Mutating a nanobody against a BrnT family toxin

The target was a BrnT family toxin from Pseudomonadota: MAITFDPKKRAITLKERSIDFATDAAKVFAGKTATFTSEQPGHGEVREVTVGWLGDRVVMMVWTQRGDDRHVISMRYCHAGDEKKLLERFKQT

The starting nanobody, numbered sequentially along its chain, was: DVQLVESGGGLVQPGGSLRLSCAASESLSSDDNIAWYRQGPGEQRELVAVIFEEGLTWYADSVKGRFTISRDNAKNMVYLLMSNLRPEDTAVYYCNRLDSTPWGQGTQVTVSS

Co-folded model of the target and the binder:
């Protein structure tokens, strides 16, 4: 199971958020996470939302399953004050 | 500080629809996570739906397929479209940033024949 992504989106996210899909997505998946499915108006591809850890920060990662691969669409740090609560809120779904 | 004001509640028959509105007093950041909660008589407040950035949504199992949360950032509005309403949806509905305080007054939804 491999991690894939759009190279342009990788470059933008690295520049703007200091998160690199190529290295950091696997770190998030390897830790404690909570994942839920987001409804996608008018789109056939299902988006998954994973909340997890990158270092000591909570991140939200949007991805979709493509065959055996996880295609990462977006990653961002969660805002301070609610990071732990987001994991607790969604870990039971 | 930003205030969130709920409106659009009312009395509706089972199977009916309502759209709740959540008006922000100031611009919301596009990455603010806005949620609808509800509290029925004698019950604890429960999370109903969340809207995240880029239209990502989460729904409680009890409302999946019947409720739709949406946002209009240009108008600083968040909506909850409730369809196929049931008596158990009767509650005061609140909007807020996810897991934040304080709470507004809410808007009453009553589903009764």
């Amino acid at each position: 199971m491999a991690i894939t992504f759009d190279p342009k989106k990788r470059a933008i996210t690295l520049k703007e958020r200091s998160i690199d899909f190529a290295t950091d997505a696997a770190k998030v998946f390897a830790g404690k996470t909570a994942t839920f499915t987001s409804e996608q108006p008018g789109h056939g591809e299902v988006r998954e939302v994973t909340v997890g850890w990158l270092g000591d920060r909570v991140v939200m990662m949007v991805w979709t399953q493509r065959g055996d691969d996880r295609h990462v669409i977006s990653m961002r740090y969660c805002h301070a004050g609610d990071e732990k609560k987001l994991l607790e809120r969604f870990k039971q779904t | 500080d930003v205030q969130l004001v709920e409106s659009g509640g009312g009395l509706v028959q089972p199977g009916g629809s309502l759209r709740l509105s959540c008006a922000a007093s100031e611009s919301l950041s596009s990455d603010d996570n806005i949620a609808w909660y509800r509290q029925g008589p004698g019950e604890q407040r429960e999370l109903v739906a969340v809207i995240f950035e880029e239209g990502l949504t989460w729904y409680a199992d009890s409302v999946k397929g019947r409720f739709t949360i949406s946002r209009d950032n240009a108008k600083n509005m968040v909506y909850l479209l409730m369809s196929n309403l049931r008596p158990e949806d009767t509650a005061v509905y609140y909007c807020n940033r996810l897991d934040s305080t304080p709470w507004g007054q809410g808007t009453q939804v009553t589903v009764s024949s």

All structures and binding outcomes here were predicted by computer, not measured.

Candidate 1. With D to L at position 31 (CDR1), E to I at position 53 and L to S at position 56 (both CDR2), the binder was predicted to fall far below the parent, the best design so far. It had no reliable pose. The parent's D31 rested on target H79, E53 formed a salt bridge with target R76, and L56 lay against target S38, R47, V49 and V62. Losing the charge pair and that packing together may have been costly.

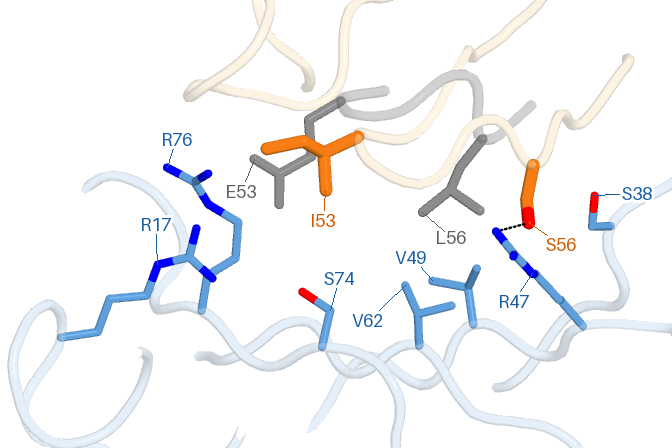
L56S and E53I near target R76, V49 and V62, with old side chains gray, new ones orange and target residues blue. Dashes in these pictures mark polar contacts in a single prediction; the text counts only contacts that most of the models share.

Candidate 2. Between the parent and a variant with N to G at position 33 (CDR1), F to W at position 52 (CDR2) and L to F at position 56, the parent was the better predicted binder. The variant's placement was uncertain. Binder N33 had only grazed target L86, but F52 had sat against hydrophobic target F36, M60 and F90, where a larger ring might not fit.

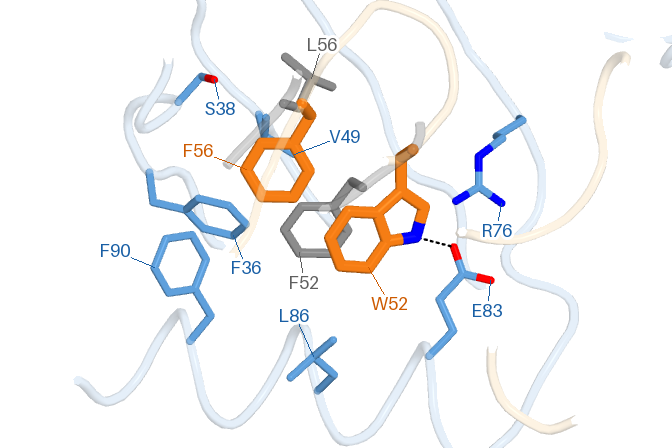
L56F and F52W near target F36, V49 and F90.

Candidate 3. The variant with N to W at position 33, W to Q at position 58 (CDR2) and D to E at position 99 (CDR3) looked far worse in the predictions, with no dependable structure. Binder W58 had covered target F36, F90 and T93, and D99 had paired with target R89. Glutamine plausibly made a poor substitute for a broad aromatic face.

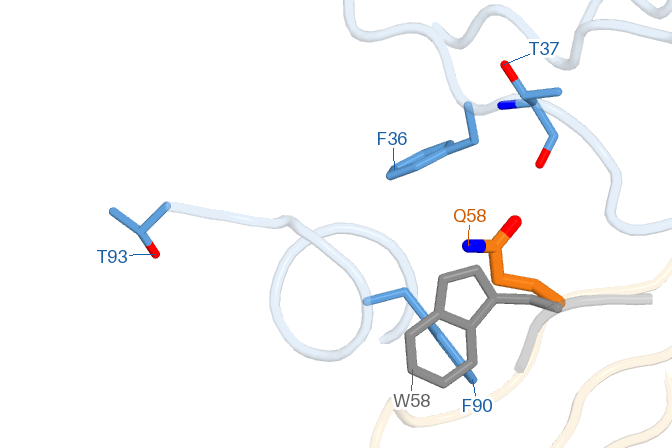
W58Q near target F36, F90 and T93.

Candidate 4. Carrying F to R at position 52, L to A at position 56 and L to I at position 98 (CDR3), the binder was predicted to underperform the parent badly. Its pose was unresolved. Binder L98 had only brushed target L86, so a likelier problem was putting a charge on the hydrophobic patch beneath F52.

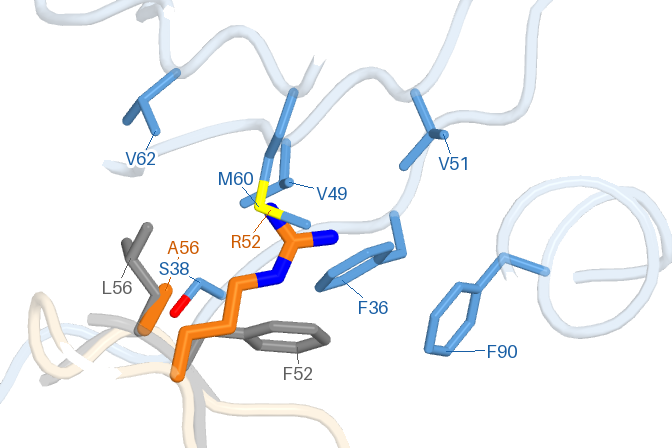
L56A and F52R, laid onto the parent's pose, near target F36, M60 and V62.

Candidate 5. Of the parent and a variant with D to K at position 31, G to Y at position 55 (CDR2) and L to V at position 56, neither was predicted to bind better. Binder K31 made a backbone hydrogen bond to target H79, while Y55 merely skimmed the surface. The smaller V56 still reached target V49 and V62, suggesting that leucine's full length was dispensable.

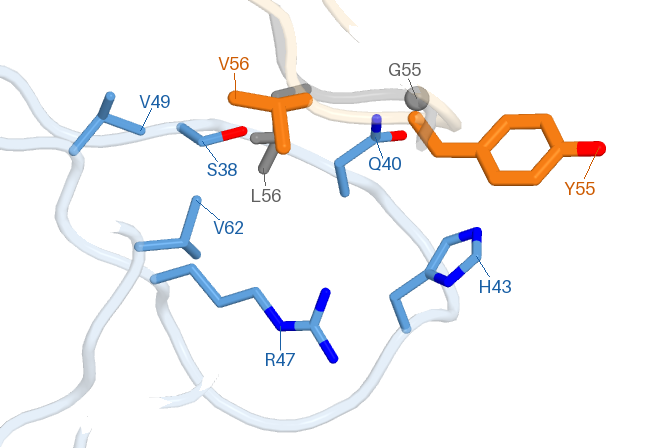
L56V and G55Y near target Q40, H43, V49 and V62.

Candidate 6. The variant with N to D at position 33, T to A at position 57 (CDR2) and D to G at position 99 looked level with the parent in the predictions. Binder D33 gained a salt bridge to target R76. A57 traded a hydrogen bond with target S38 for a backbone one with E39 and packing on Q40. G99 gave up target K85 and R89, so gains and losses may have cancelled.

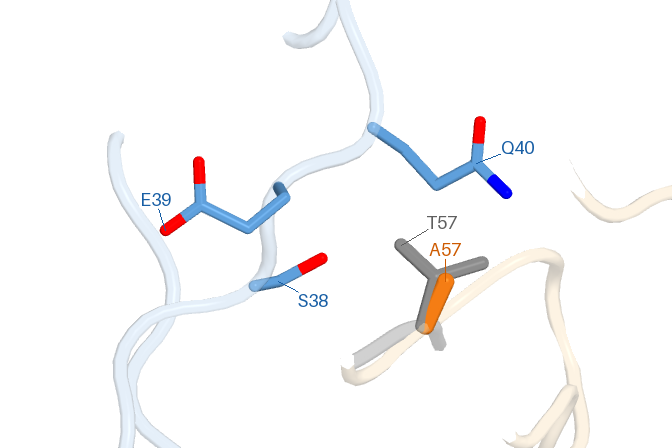
T57A near target S38, E39 and Q40.

Candidate 7. With F to V at position 52, L to P at position 98 and D to N at position 99, the binder was predicted to trail the parent by a wide margin. No trustworthy pose emerged. Valine offers target F36 and M60 less surface, proline constrains the backbone, and asparagine cannot form a salt bridge with target R89. Any could have contributed.

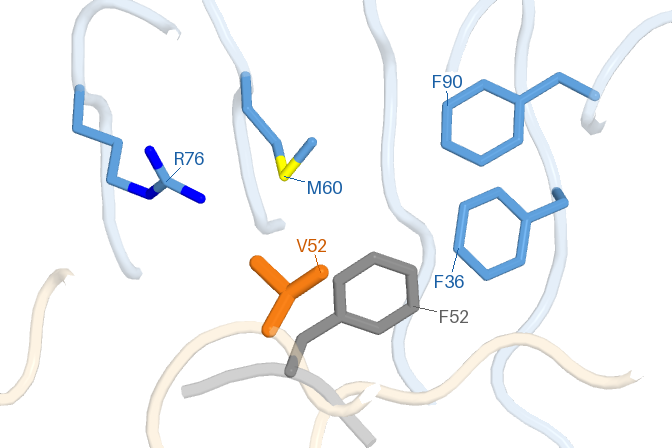
F52V near target F36, M60 and F90.

Candidate 8. Between the parent and a variant with F to S at position 52, L to P at position 98 and D to E at position 99, the predictions favored the parent. The variant could not be placed reliably. Binder E99 kept the negative charge, leaving the lost aromatic ring and the proline as likelier causes.

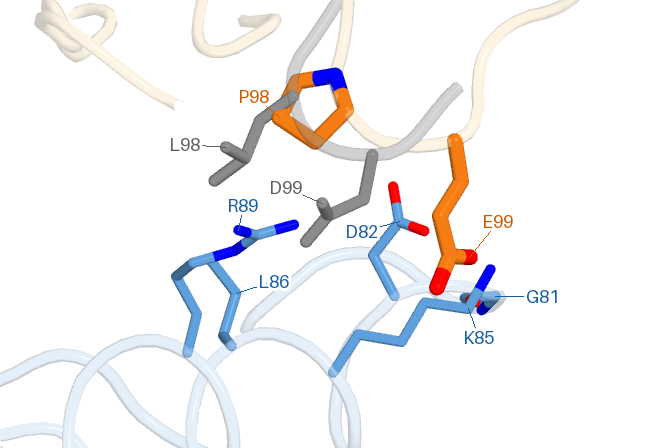
D99E and L98P, laid onto the parent's pose, near target K85, L86 and R89.

Candidate 9. The variant with D to G at position 31, E to L at position 54 (CDR2) and L to G at position 56 looked like a much weaker predicted binder, with an uncertain pose. Binder E54 had hardly met target R47. The glycines removed side chains that had touched target H79 and V62, and may also have loosened the loops.

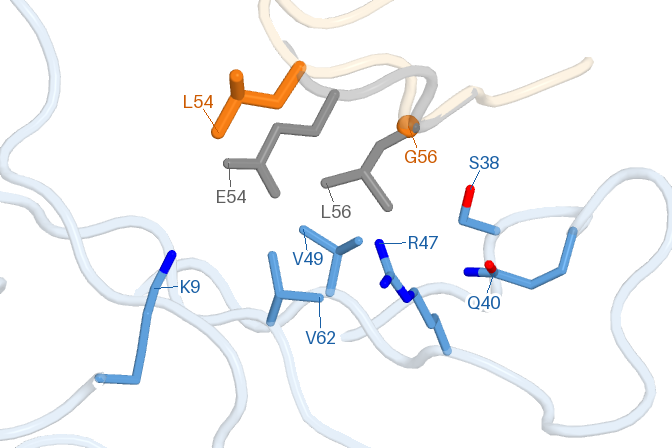
L56G and E54L, laid onto the parent's pose, near target R47, V49 and V62.

Candidate 10. Given F to Y at position 52 and T to A at position 57, the binder was predicted to do far worse than the parent. No convincing complex formed. Tyrosine adds only a hydroxyl to the ring facing target F36, and A57 had appeared in the neutral candidate 6, so the contacts did not explain the drop.

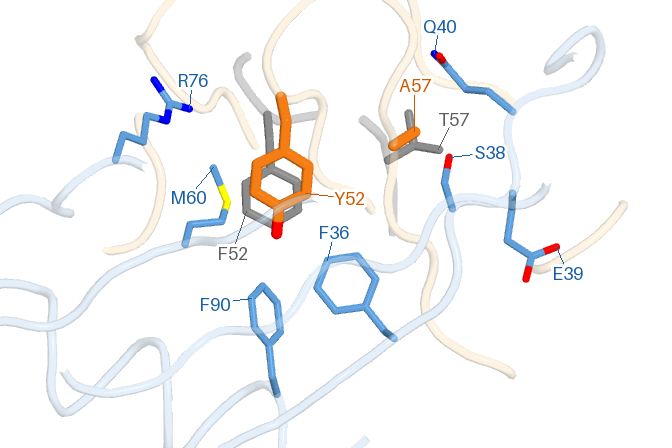
F52Y and T57A near target F36, S38 and M60.

Candidate 11. Of the parent and a variant with E to D at position 53, L to Y at position 56 and L to V at position 98, the parent was expected to bind better. The variant's pose was unclear. Binder D53 may have been too short to reach target R76, or Y56 too bulky beside target V49 and V62.

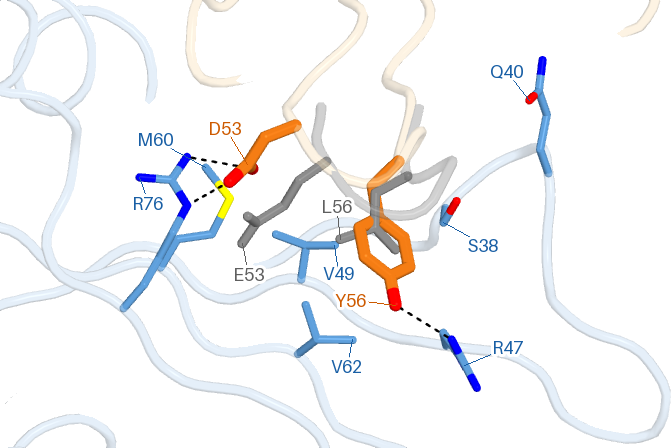
L56Y and E53D near target V49, V62 and R76.

Candidate 12. The variant with N to D at position 33, E to A at position 54 and L to A at position 56 looked far better in the predictions and became the parent. Binder D33 took over the salt bridge with target R76, while E53 switched to target R17 and S74. Both alanines touched target V62, and A54's backbone hydrogen-bonded to target R47. Smaller side chains may have let CDR2 settle against the target's strands, although A56 had not rescued candidate 4.

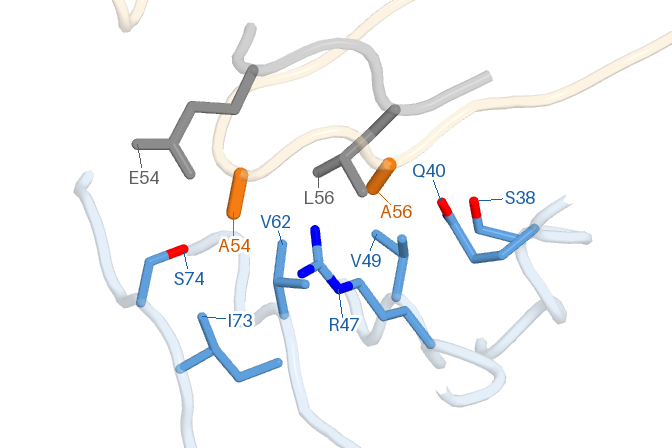
L56A and E54A near target R47, V49 and V62.

Candidate 13. With S to K at position 29 (CDR1) and G to A at position 55, the binder was predicted to outperform the parent, and both mutations were kept. Binder K29 made no lasting contact, and A55, like the glycine, only grazed target S38, Q40 and R47. D99 gained packing on target K85, but the contacts offered no clear explanation.

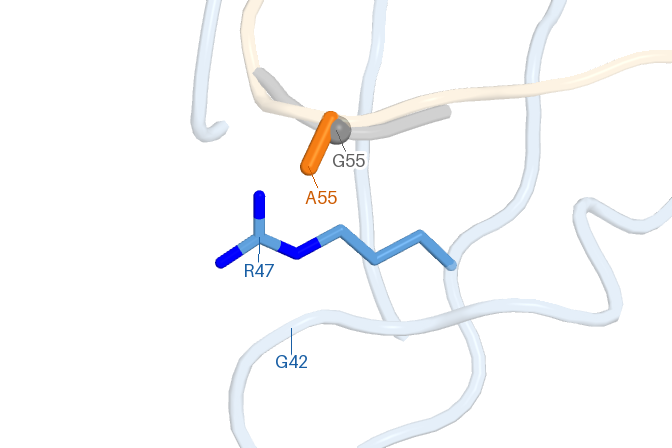
G55A near target G42 and R47.

Candidate 14. Between the parent and a variant with S to G at position 30 (CDR1), D to E at position 31 and D to N at position 33, the parent was the stronger predicted binder. Binder N33 lost the salt bridge to target R76, and G30 lost a faint touch on target R17. E31 left target H79 and paired with R17, but came near the like-charged target E16. The lost bridge and this repulsion probably outweighed the gain.

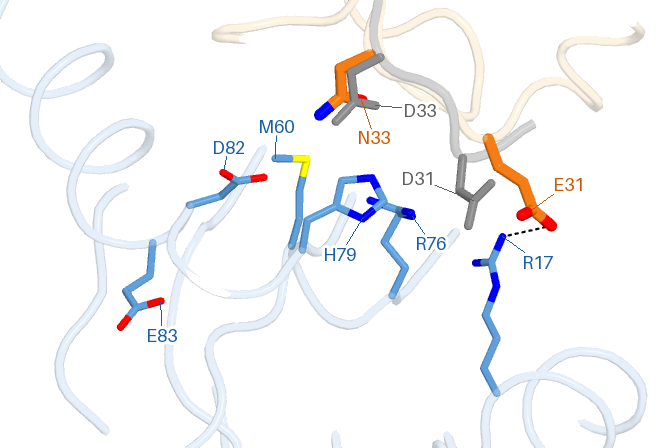
D31E and D33N near target R17, R76 and H79.

Candidate 15. The variant with F to Y at position 52, A to D at position 55 and T to A at position 57 looked like a better predicted binder and became the parent. Binder Y52 stayed on target F36 and M60, while D55 hydrogen-bonded to Q40 and H43 in a target loop. A57 kept the backbone bond to target S38 and packed on Q40, to which binder Y59 and I69 also formed hydrogen bonds. Y52 and A57 had fared badly in candidate 10, so their value apparently depended on D55 or the intervening mutations.

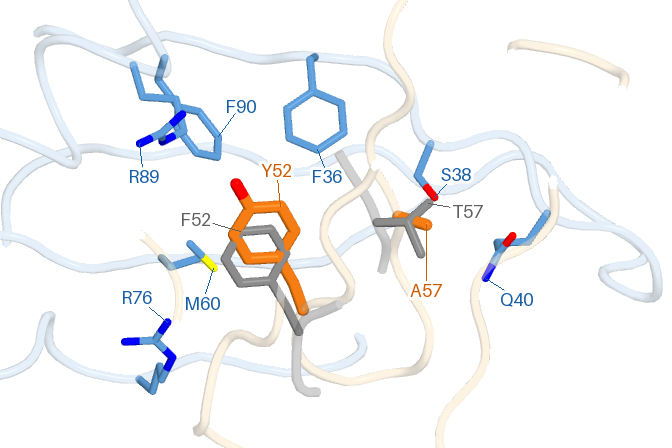
F52Y and T57A near target F36, S38, Q40 and M60.

Candidate 16. Carrying Y to R at position 52 and L to E at position 98, the binder was predicted to fall well short of the parent, with no credible pose. Binder L98 had packed on target R89. Glutamate might have complemented that charge, but as in candidate 4, arginine seemed ill suited to target F36 and M60.

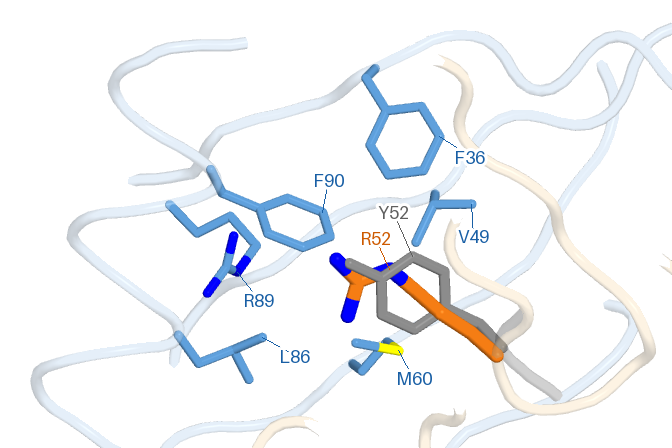
Y52R, laid onto the parent's pose, near target F36 and M60.

Candidate 17. Of the parent and a variant with D to N at position 33 and D to T at position 99, the parent was by far the better predicted binder. The salt bridges to target R76 and R89 both vanished, and binder T99 shifted to target G81 and D82. Binder D31 also lost target H79, suggesting that the two charges had helped hold the wider interface in place.

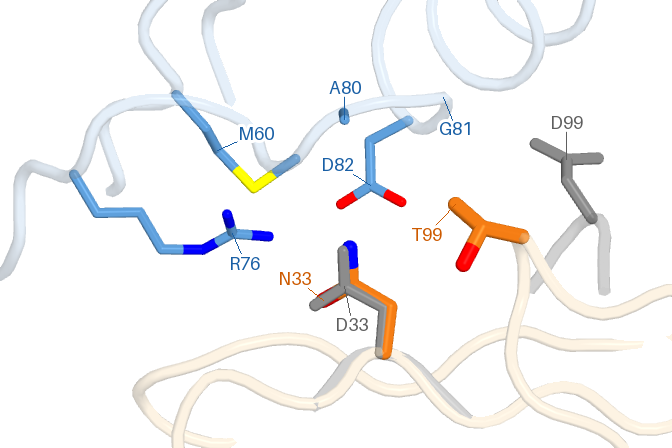
D99T and D33N, with the parent laid onto the new pose, near target R76, G81 and D82.

The best design was candidate 15, with a confidently modelled interface and far better predicted binding than the start. It carried K29, D33, Y52, A54, D55, A56 and A57: DVQLVESGGGLVQPGGSLRLSCAASESLKSDDDIAWYRQGPGEQRELVAVIYEADAAWYADSVKGRFTISRDNAKNMVYLLMSNLRPEDTAVYYCNRLDSTPWGQGTQVTVSS

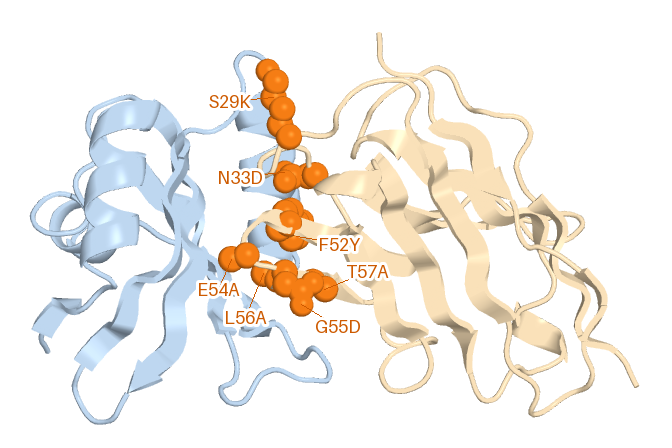
The final complex, with the target pale blue, the binder pale orange and side chains that differ from the start as orange spheres.

Mutations always came in groups, so lessons about single positions remained inferences. The predictions favored acidic binder residues facing the target's arginines: D33 for R76, E53 for R17 and D99 for R89. They favored aromatic rings over the hydrophobic patch, with F or Y at binder position 52 on target F36 and M60, and W58 on target F36. In CDR2, they preferred alanines at positions 54 and 56 beside target V62, backbone hydrogen bonds to target S38 and R47, and a polar D55 for target Q40 and H43. They disfavored small, charged or oversized residues at binder position 52, aromatics at 56, proline at 98, and neutralizing the aspartates at 33 and 99 together.